Side-chain edits to a nanobody directed at a bacterial DUF6434 domain-containing protein

A tryptophan set in a helix is the most distinctive residue of the site examined here, a largely helical surface of a bacterial DUF6434 domain-containing protein. The binder was a nanobody of 119 residues. All structures, and all gains or losses in binding, were computed rather than measured.

Target sequence: MAGRITPMSMVMTMADKRDWHSDPITSDTLIDGGYKTTQNVRRFFKAQIGDHFKFDRAFMAWMKSRQGATMGDAVREWCAREAGK

Starting nanobody: QLQLVESGGGLVQPGGSLRLSCEASGFTGSINFSYWYRQAPGKQRELVAFISIGGITDYADSVKGRFTISRDNAKNTVYLQMNSLRPEDTAIYYCVTAVYEGGRYTAYWGKGTPVTVSS

Here is the predicted structure of the unmutated complex.
């Protein structure tokens, strides 16, 4: 039995298609369920915070727990953590 | 040694405008990110605005649409343009600036510049 992809299934497939390795990242980009800490993500943070930016474990965990936040929110969160140290 | 000098504060009538400046000197490189904070007498210090080196900004809800943070990297200066000022904006305004030095990002606080909004 050949199954047809329904419109809802097709929509879900399209929602899963962000390529965190190569798709452009802006401050409005949403962190989604497919998020991965890639070199493209690191370049985004370096552009916003400076070339010496590095992830730590706490911030990597925060990123994974914040589906629906923007990448701009992520920059602000990291900077707030650093300013509070 | 990094030094921050805030300026541009003063007395202004409600509805008026002021432009605060925060000039950083005594370091190599660029300001990585900056904040403006304010503290009114008897009140807790509150975040007003944020800007990153890449131009991402954020604002307290109470100032959105009235205040604009900006930066001039050539002058190592961060600005706060304050429009449509209200008596409740009366506070000492502090610049906080972070730079990369000594293997870490270090935040420095200015001494503050007073702003009074009064008839």
């Amino acid at each position: 039995m050949a199954g047809r992809i329904t419109p809802m299934s097709m929509v879900m497939t399209m929602a899963d298609k962000r390529d965190w390795h190569s798709d452009p990242i802006t401050s409005d980009t949403l962190i989604d369920g497919g998020y991965k800490t890639t070199q493209n993500v690191r370049r985004f943070f370096k552009a916003q915070i400076g070339d010496h930016f590095k992830f730590d474990r706490a911030f990597m965990a925060w990123m994974k727990s914040r589906q629906g936040a923007t990448m701009g929110d992520a920059v602000r969160e990291w900077c707030a953590r650093e300013a509070g140290k | 040694q990094l030094q921050l000098v805030e300026s541009g504060g003063g007395l202004v009538q409600p509805g008026g405008s002021l432009r605060l400046s925060c000039e950083a000197s005594g370091f190599t490189g660029s300001i990585n990110f900056s904040y403006w904070y304010r503290q009114a007498p008897g009140k807790q210090r509150e975040l007003v605005a944020f800007i990153s080196i890449g131009g991402i900004t954020d604002y307290a809800d109470s100032v959105k649409g009235r205040f604009t943070i900006s930066r001039d990297n050539a002058k190592n200066t961060v600005y706060l343009q304050m429009n449509s000022l209200r008596p409740e904006d009366t506070a000492i305004y502090y610049c906080v600036t972070a730079v990369y030095e000594g293997g870490r990002y270090t935040a420095y606080w200015g001494k503050g510049t007073p702003v009074t909004v009064s008839s």

Residues are numbered sequentially along each chain, not by an antibody scheme. Each candidate was made from, and compared with, the best design up to that point, called the reference.

The first candidate carried Y100F in CDR3, where Tyr100 lay against target His52. The binder with this edit was predicted to roughly match the reference, which was retained. Phe100 kept the same contact, suggesting that the hydroxyl contributed little.

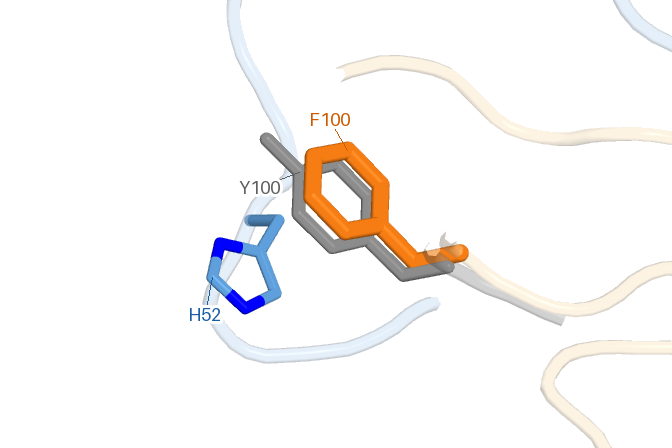
Y100F beside target His52, with the old side chain gray, the new one orange and the target blue. Only one of the repeated predictions is pictured each time, with dashes for its possible hydrogen bonds; the text follows the consensus of the predictions, so the two can differ.

Y105F altered a CDR3 tyrosine that touched target Ile49, His52 and Trp78 and hydrogen-bonded to the backbone of Phe53. Swapping it in gave a stronger predicted binder, which became the reference. Phe105 gave up the hydrogen bond but packed against all four residues, so this largely nonpolar patch may have suited a plain ring.

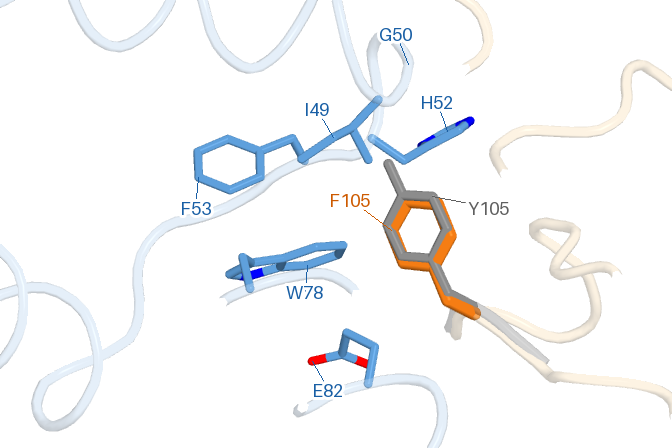
Y105F among target Ile49, His52, Phe53 and Trp78.

F33Y+G54K+I56H changed CDR1 and CDR2 together. Binder Phe33 had touched target Ile49, Trp78 and Cys79, Gly54 had shared a backbone hydrogen bond with target Gln48, and Ile56 had rested on target Ser27, Gln48 and Val75. Predicted affinity worsened greatly, and the edits were dropped. The candidate could not be placed reliably on the target, and no single edit could be blamed.

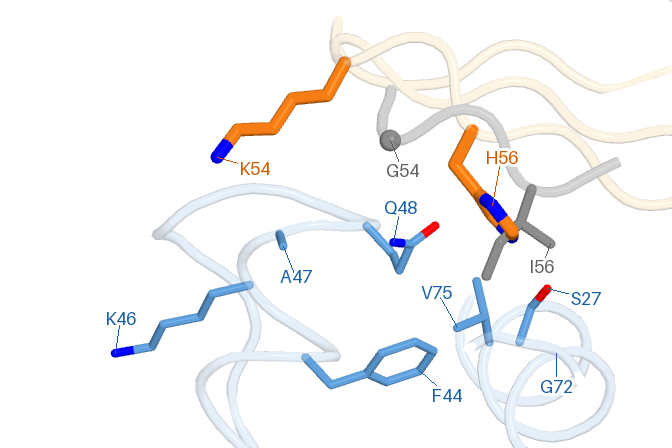
G54K+I56H near target Ser27, Ala47, Gln48 and Val75.

F50E replaced a CDR2 phenylalanine that covered target Arg76 and Cys79. Under this edit, modelled binding was far worse. No dependable binding geometry emerged. Although glutamate can pair with arginine, it probably could not substitute for a broad nonpolar ring.

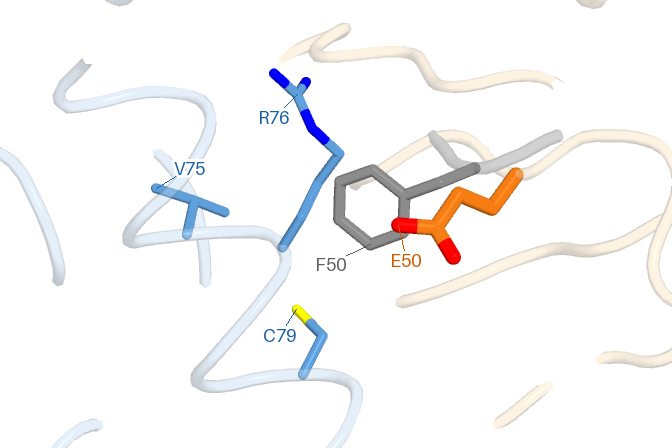
F50E beside target Val75, Arg76 and Cys79.

S52R changed a CDR2 serine that hydrogen-bonded to the backbone of target Gln48. Introduced into the reference, it produced a large loss in predicted binding. The arrangement of the complex became uncertain, plausibly because arginine was too long for a position so near the target's main chain.

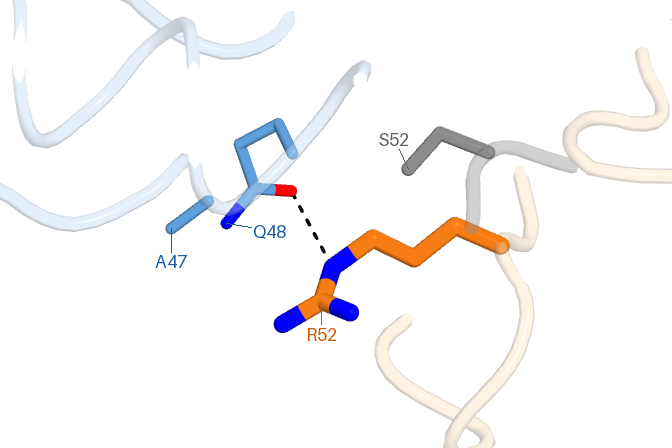
S52R beside target Ala47 and Gln48.

N32D placed an acid in CDR1, where Asn32 hydrogen-bonded to the backbone of target Ile49. This binder was predicted to underperform the reference by a wide margin. Aspartate only grazed Ile49, and binder Phe33, Tyr35 and Phe105 each lost some packing. A carboxylate cannot donate a hydrogen bond as the amide can, and its charge was probably unwelcome there.

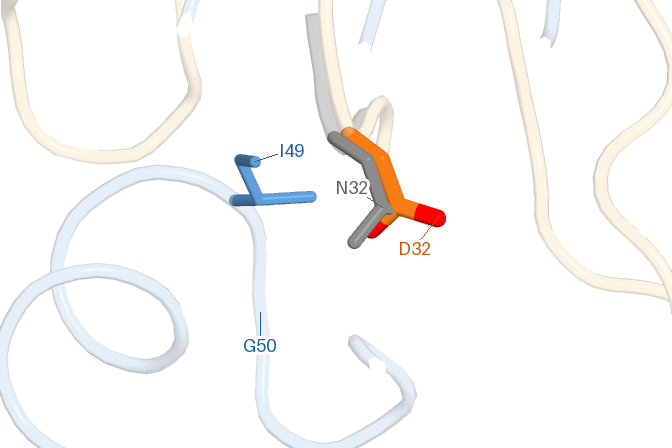
N32D beside target Ile49 and Gly50.

G54N added a side chain to the CDR2 glycine whose backbone bonded to that of target Gln48. The swap left a much weaker binder in the prediction. Asn54 bonded to the backbone of target Ala47 instead, and the nanobody shifted, separating binder Phe50 from target Arg76 and breaking the bond from binder Ser52 to the Gln48 backbone. Glycine may have allowed a close approach that a side chain disturbed.

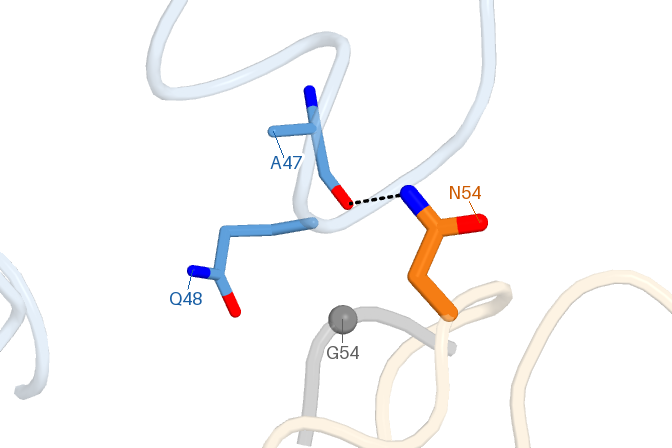
G54N beside target Ala47 and Gln48.

F50T put a small residue in place of the ring lying over target Arg76 and Cys79. Computed affinity fell sharply. Thr50 scarcely reached Cys79, and binder Tyr35 lost its hydrogen bonds to the backbone of target Cys79 and Ala80, although contacts formed elsewhere. Together with F50E, this suggested that the ring's bulk helped seat the nanobody on the helix.

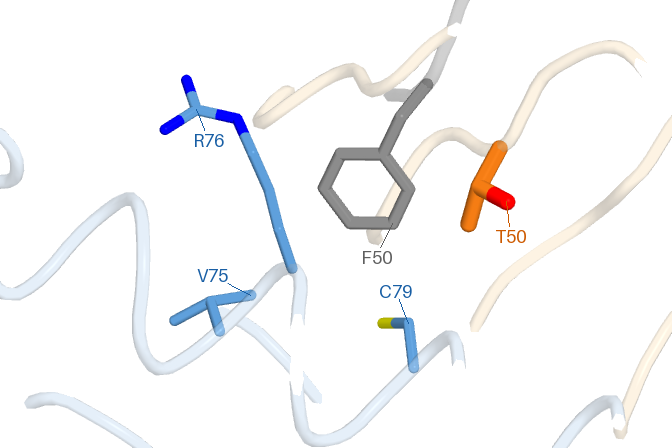
F50T beside target Val75, Arg76 and Cys79.

I56T made a polar residue of the CDR2 isoleucine resting on target Ser27, Gln48 and Val75. Under this edit, predicted binding was worse. Threonine hydrogen-bonded to target Ser27 and Gln48 and touched Gly72 and Val75, but binder Phe33 and Phe105 lost packing. The new bonds apparently did not repay the lost nonpolar contact.

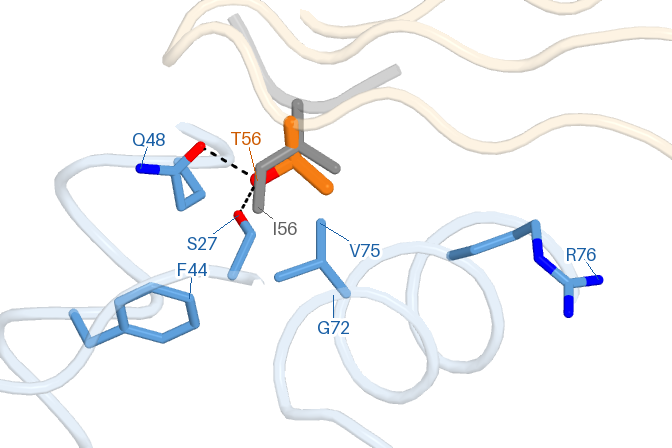
I56T among target Ser27, Gln48, Gly72 and Val75.

N32R gave a long, positive side chain to the position bonded to the backbone of target Ile49. Introduced into the reference, it caused a large loss in modelled binding. No trustworthy placement was found. With aspartate also disfavored, the position seemed to tolerate charge of either sign poorly.

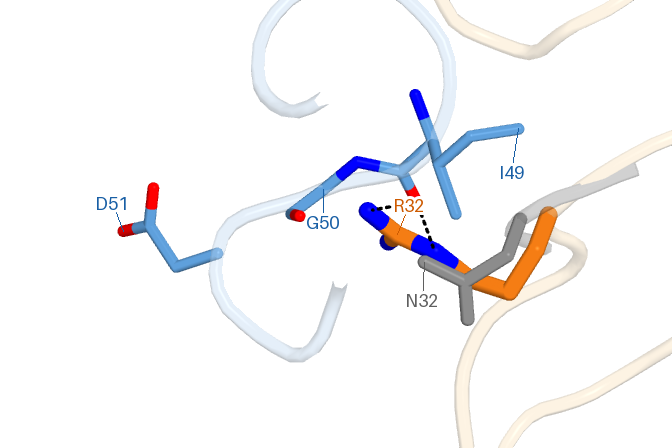
N32R near target Ile49, Gly50 and Asp51.

Y100N removed the CDR3 ring that lay against target His52. The resulting binder was predicted to fall far short of the reference. Asn100 touched His52 and hydrogen-bonded to it, while binder Phe105 lost contact with target Phe53. Since phenylalanine had been tolerated, the aromatic ring was probably what mattered.

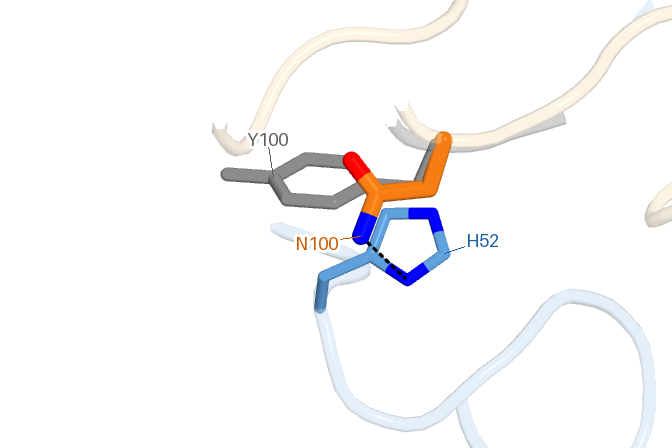
Y100N beside target His52.

I53L reshaped a CDR2 residue that touched target Ile49 and shared a backbone hydrogen bond with Gln48. Swapping in leucine gave a stronger predicted binder, and this became the reference. Leu53 kept both interactions and added packing against Gln48. Binder Ser52 traded its bond to the Gln48 backbone for packing, and binder Gly54 gained a backbone bond to target Ala47, while CDR1 lost some contact. Moving the side-chain branch outward may have let the loop fit more closely.

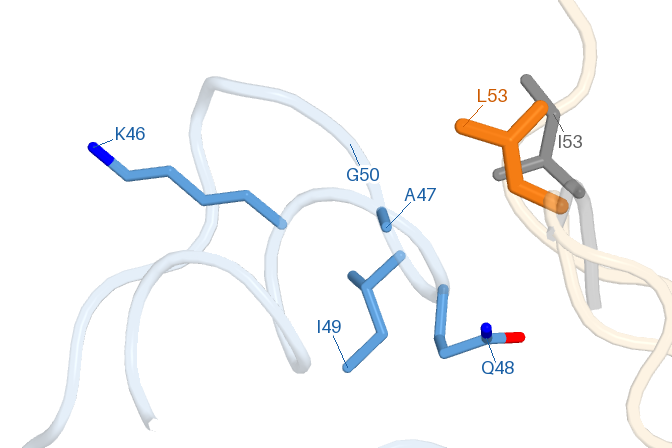
I53L beside target Ala47, Gln48 and Ile49.

F33I replaced the CDR1 ring that sat against target Trp78 and Cys79. Predicted affinity dropped steeply. Isoleucine touched both and also target Ile49, but hydrogen bonds from binder Tyr35 to target Ala80 and from binder Gly54 to target Ala47 disappeared. A branched side chain seemingly could not support the surrounding interface as the flat ring had.

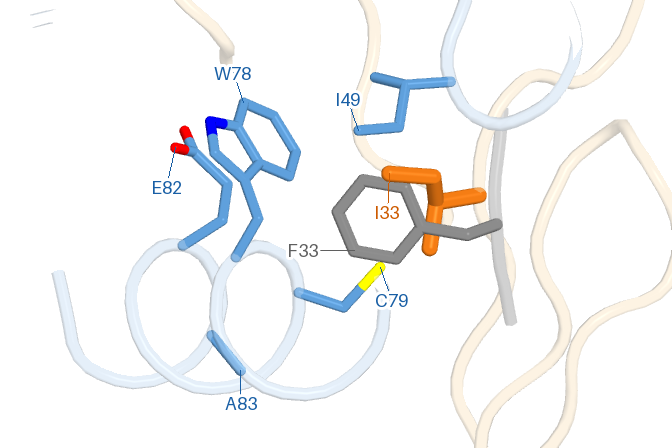
F33I among target Ile49, Trp78 and Cys79.

N32T+A98F+F105Y combined edits in CDR1 and CDR3. Binder Asn32 had bonded to the backbone of target Ile49, binder Ala98 had made no lasting contact, and binder Phe105 had touched target Ile49, His52, Phe53, Trp78 and Glu82. Under these edits, computed binding was better, and all three were carried forward. Thr32 packed against target Ile49, Phe98 reached target Ala83, and the restored Tyr105 touched target Ile49, Trp78 and Glu82. Added packing may explain the gain, but no edit could be credited individually, and tyrosine at 105 had earlier fared worse than phenylalanine.

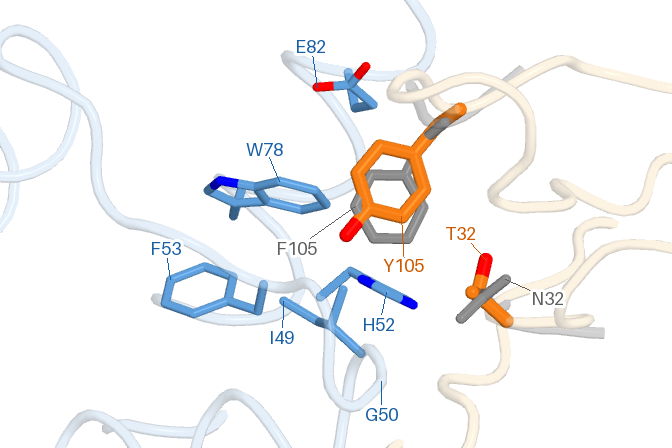
N32T+F105Y near target Ile49, His52, Trp78 and Glu82.

G54Y+F98H+Y100S changed a glycine now in only faint contact with target Ala47 and Gln48, along with the rings lying on target Ala83 and His52. Introduced into the reference, the set produced a large predicted loss in binding. The complex had no reliable geometry. Crowding at 54 and loss of the ring at 100 would both fit earlier candidates, though the effects were not separable.

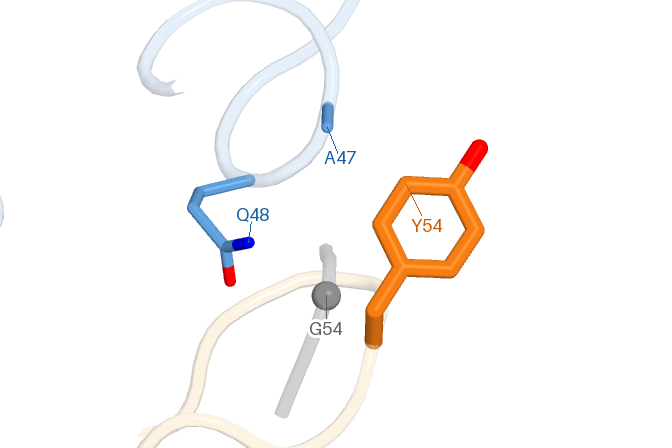
G54Y beside target Ala47 and Gln48.

F33P put proline in place of the ring that now touched target Trp78, Cys79 and Glu82. This binder was predicted to underperform the reference severely. Pro33 reached only target Ile49 and Cys79, and the backbone of binder Thr57 lost its bond to target Arg76. Loss of aromatic packing against Trp78 was a likely cause, perhaps compounded by proline's constraint on the loop.

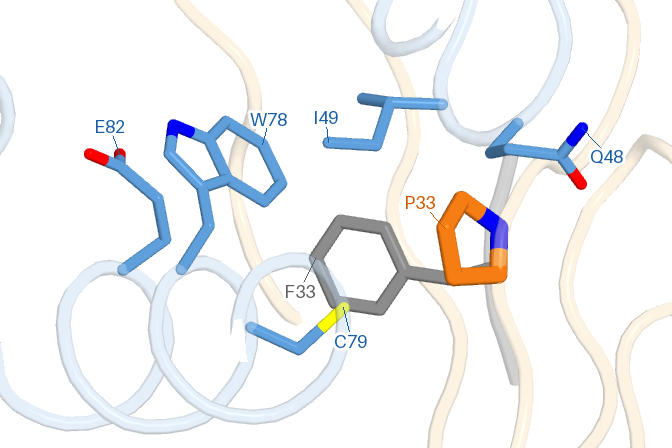
F33P among target Ile49, Trp78, Cys79 and Glu82.

F33W+F50R+G54N enlarged the ring on target Trp78, Cys79 and Glu82, replaced the ring on target Arg76 and Cys79, and changed the glycine skirting target Ala47 and Gln48. These swaps left a far weaker predicted binder. Its position on the target was unresolved. Arg50 may have been repelled by target Arg76, and G54N had already been unfavorable alone, but each edit's share was unknown.

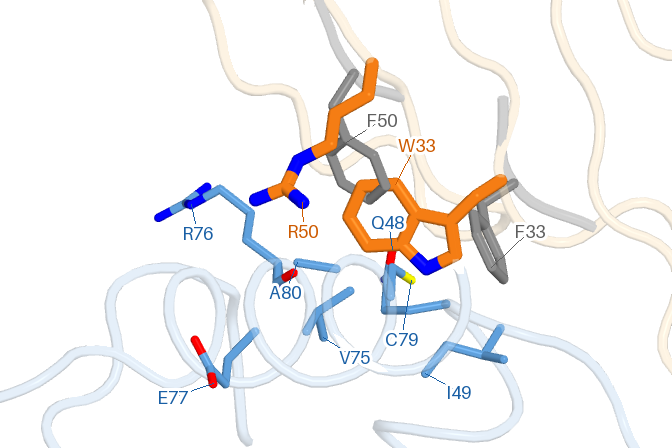
F33W+F50R near target Ile49, Arg76 and Cys79, with the candidate superimposed on the reference's pose.

Y105R replaced the CDR3 ring lying against target Ile49, Trp78 and Glu82. Modelled affinity worsened, and the reference stood. Arginine hydrogen-bonded to the backbone of target Glu82 and Lys85 and lay along Lys85. Those contacts probably did not compensate for leaving the nonpolar patch at Ile49 and Trp78.

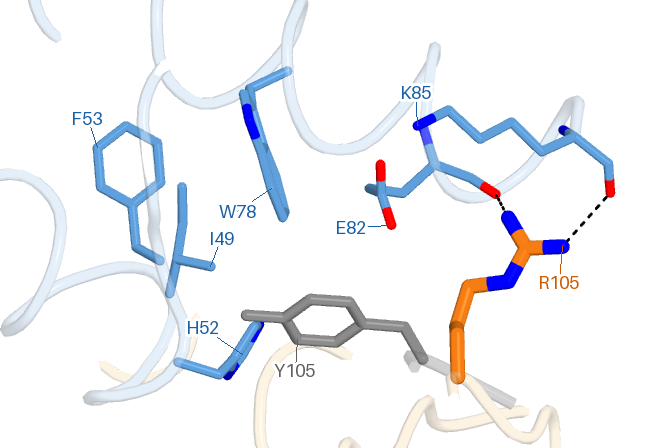
Y105R near target Ile49, Trp78, Glu82 and Lys85.

The best design overall was the candidate made with N32T+A98F+F105Y. Because position 105 had returned to tyrosine, it differed from the start by N32T+I53L+A98F. It was predicted to bind far better than the starting nanobody, and its interface was modelled with confidence.

Final nanobody: QLQLVESGGGLVQPGGSLRLSCEASGFTGSITFSYWYRQAPGKQRELVAFISLGGITDYADSVKGRFTISRDNAKNTVYLQMNSLRPEDTAIYYCVTFVYEGGRYTAYWGKGTPVTVSS

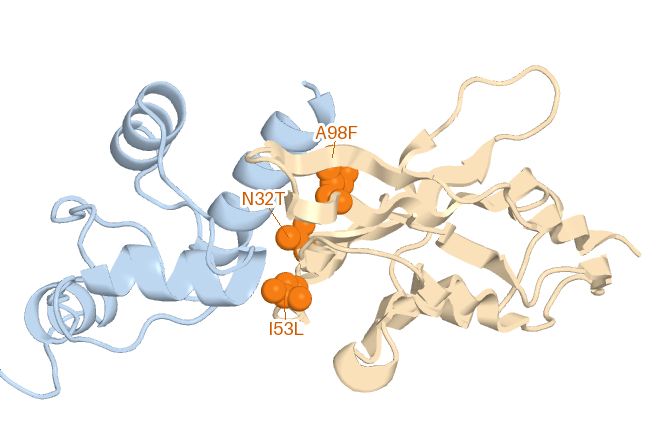
The final complex, with the target pale blue, the binder pale orange and the side chains that differ from the start as orange spheres.

The predictions favored a binder that covered this surface with aromatic rings: Phe33 on target Trp78, Cys79 and Glu82, Phe50 on target Arg76 and Cys79, and phenylalanine or tyrosine both at 100, on target His52, and at 105, on target Ile49 and Trp78. Phenylalanine did better at 105 in the only direct comparison. Around target Gln48, they favored a compact CDR2 with a small Ser52, leucine at 53, glycine at 54 and a nonpolar Ile56. Thr32 and Phe98 were supported only as part of a combination. Binder Tyr35, Thr57 and Asp58 also contacted the target but were never varied.

The predictions disfavored charge at 32, arginine at 52, the side chains tried at 54, and removal of the rings at 33, 50, 100 or 105. New hydrogen bonds at 56, 100 and 105 accompanied weaker predicted binding when they came at the cost of a nonpolar or aromatic side chain.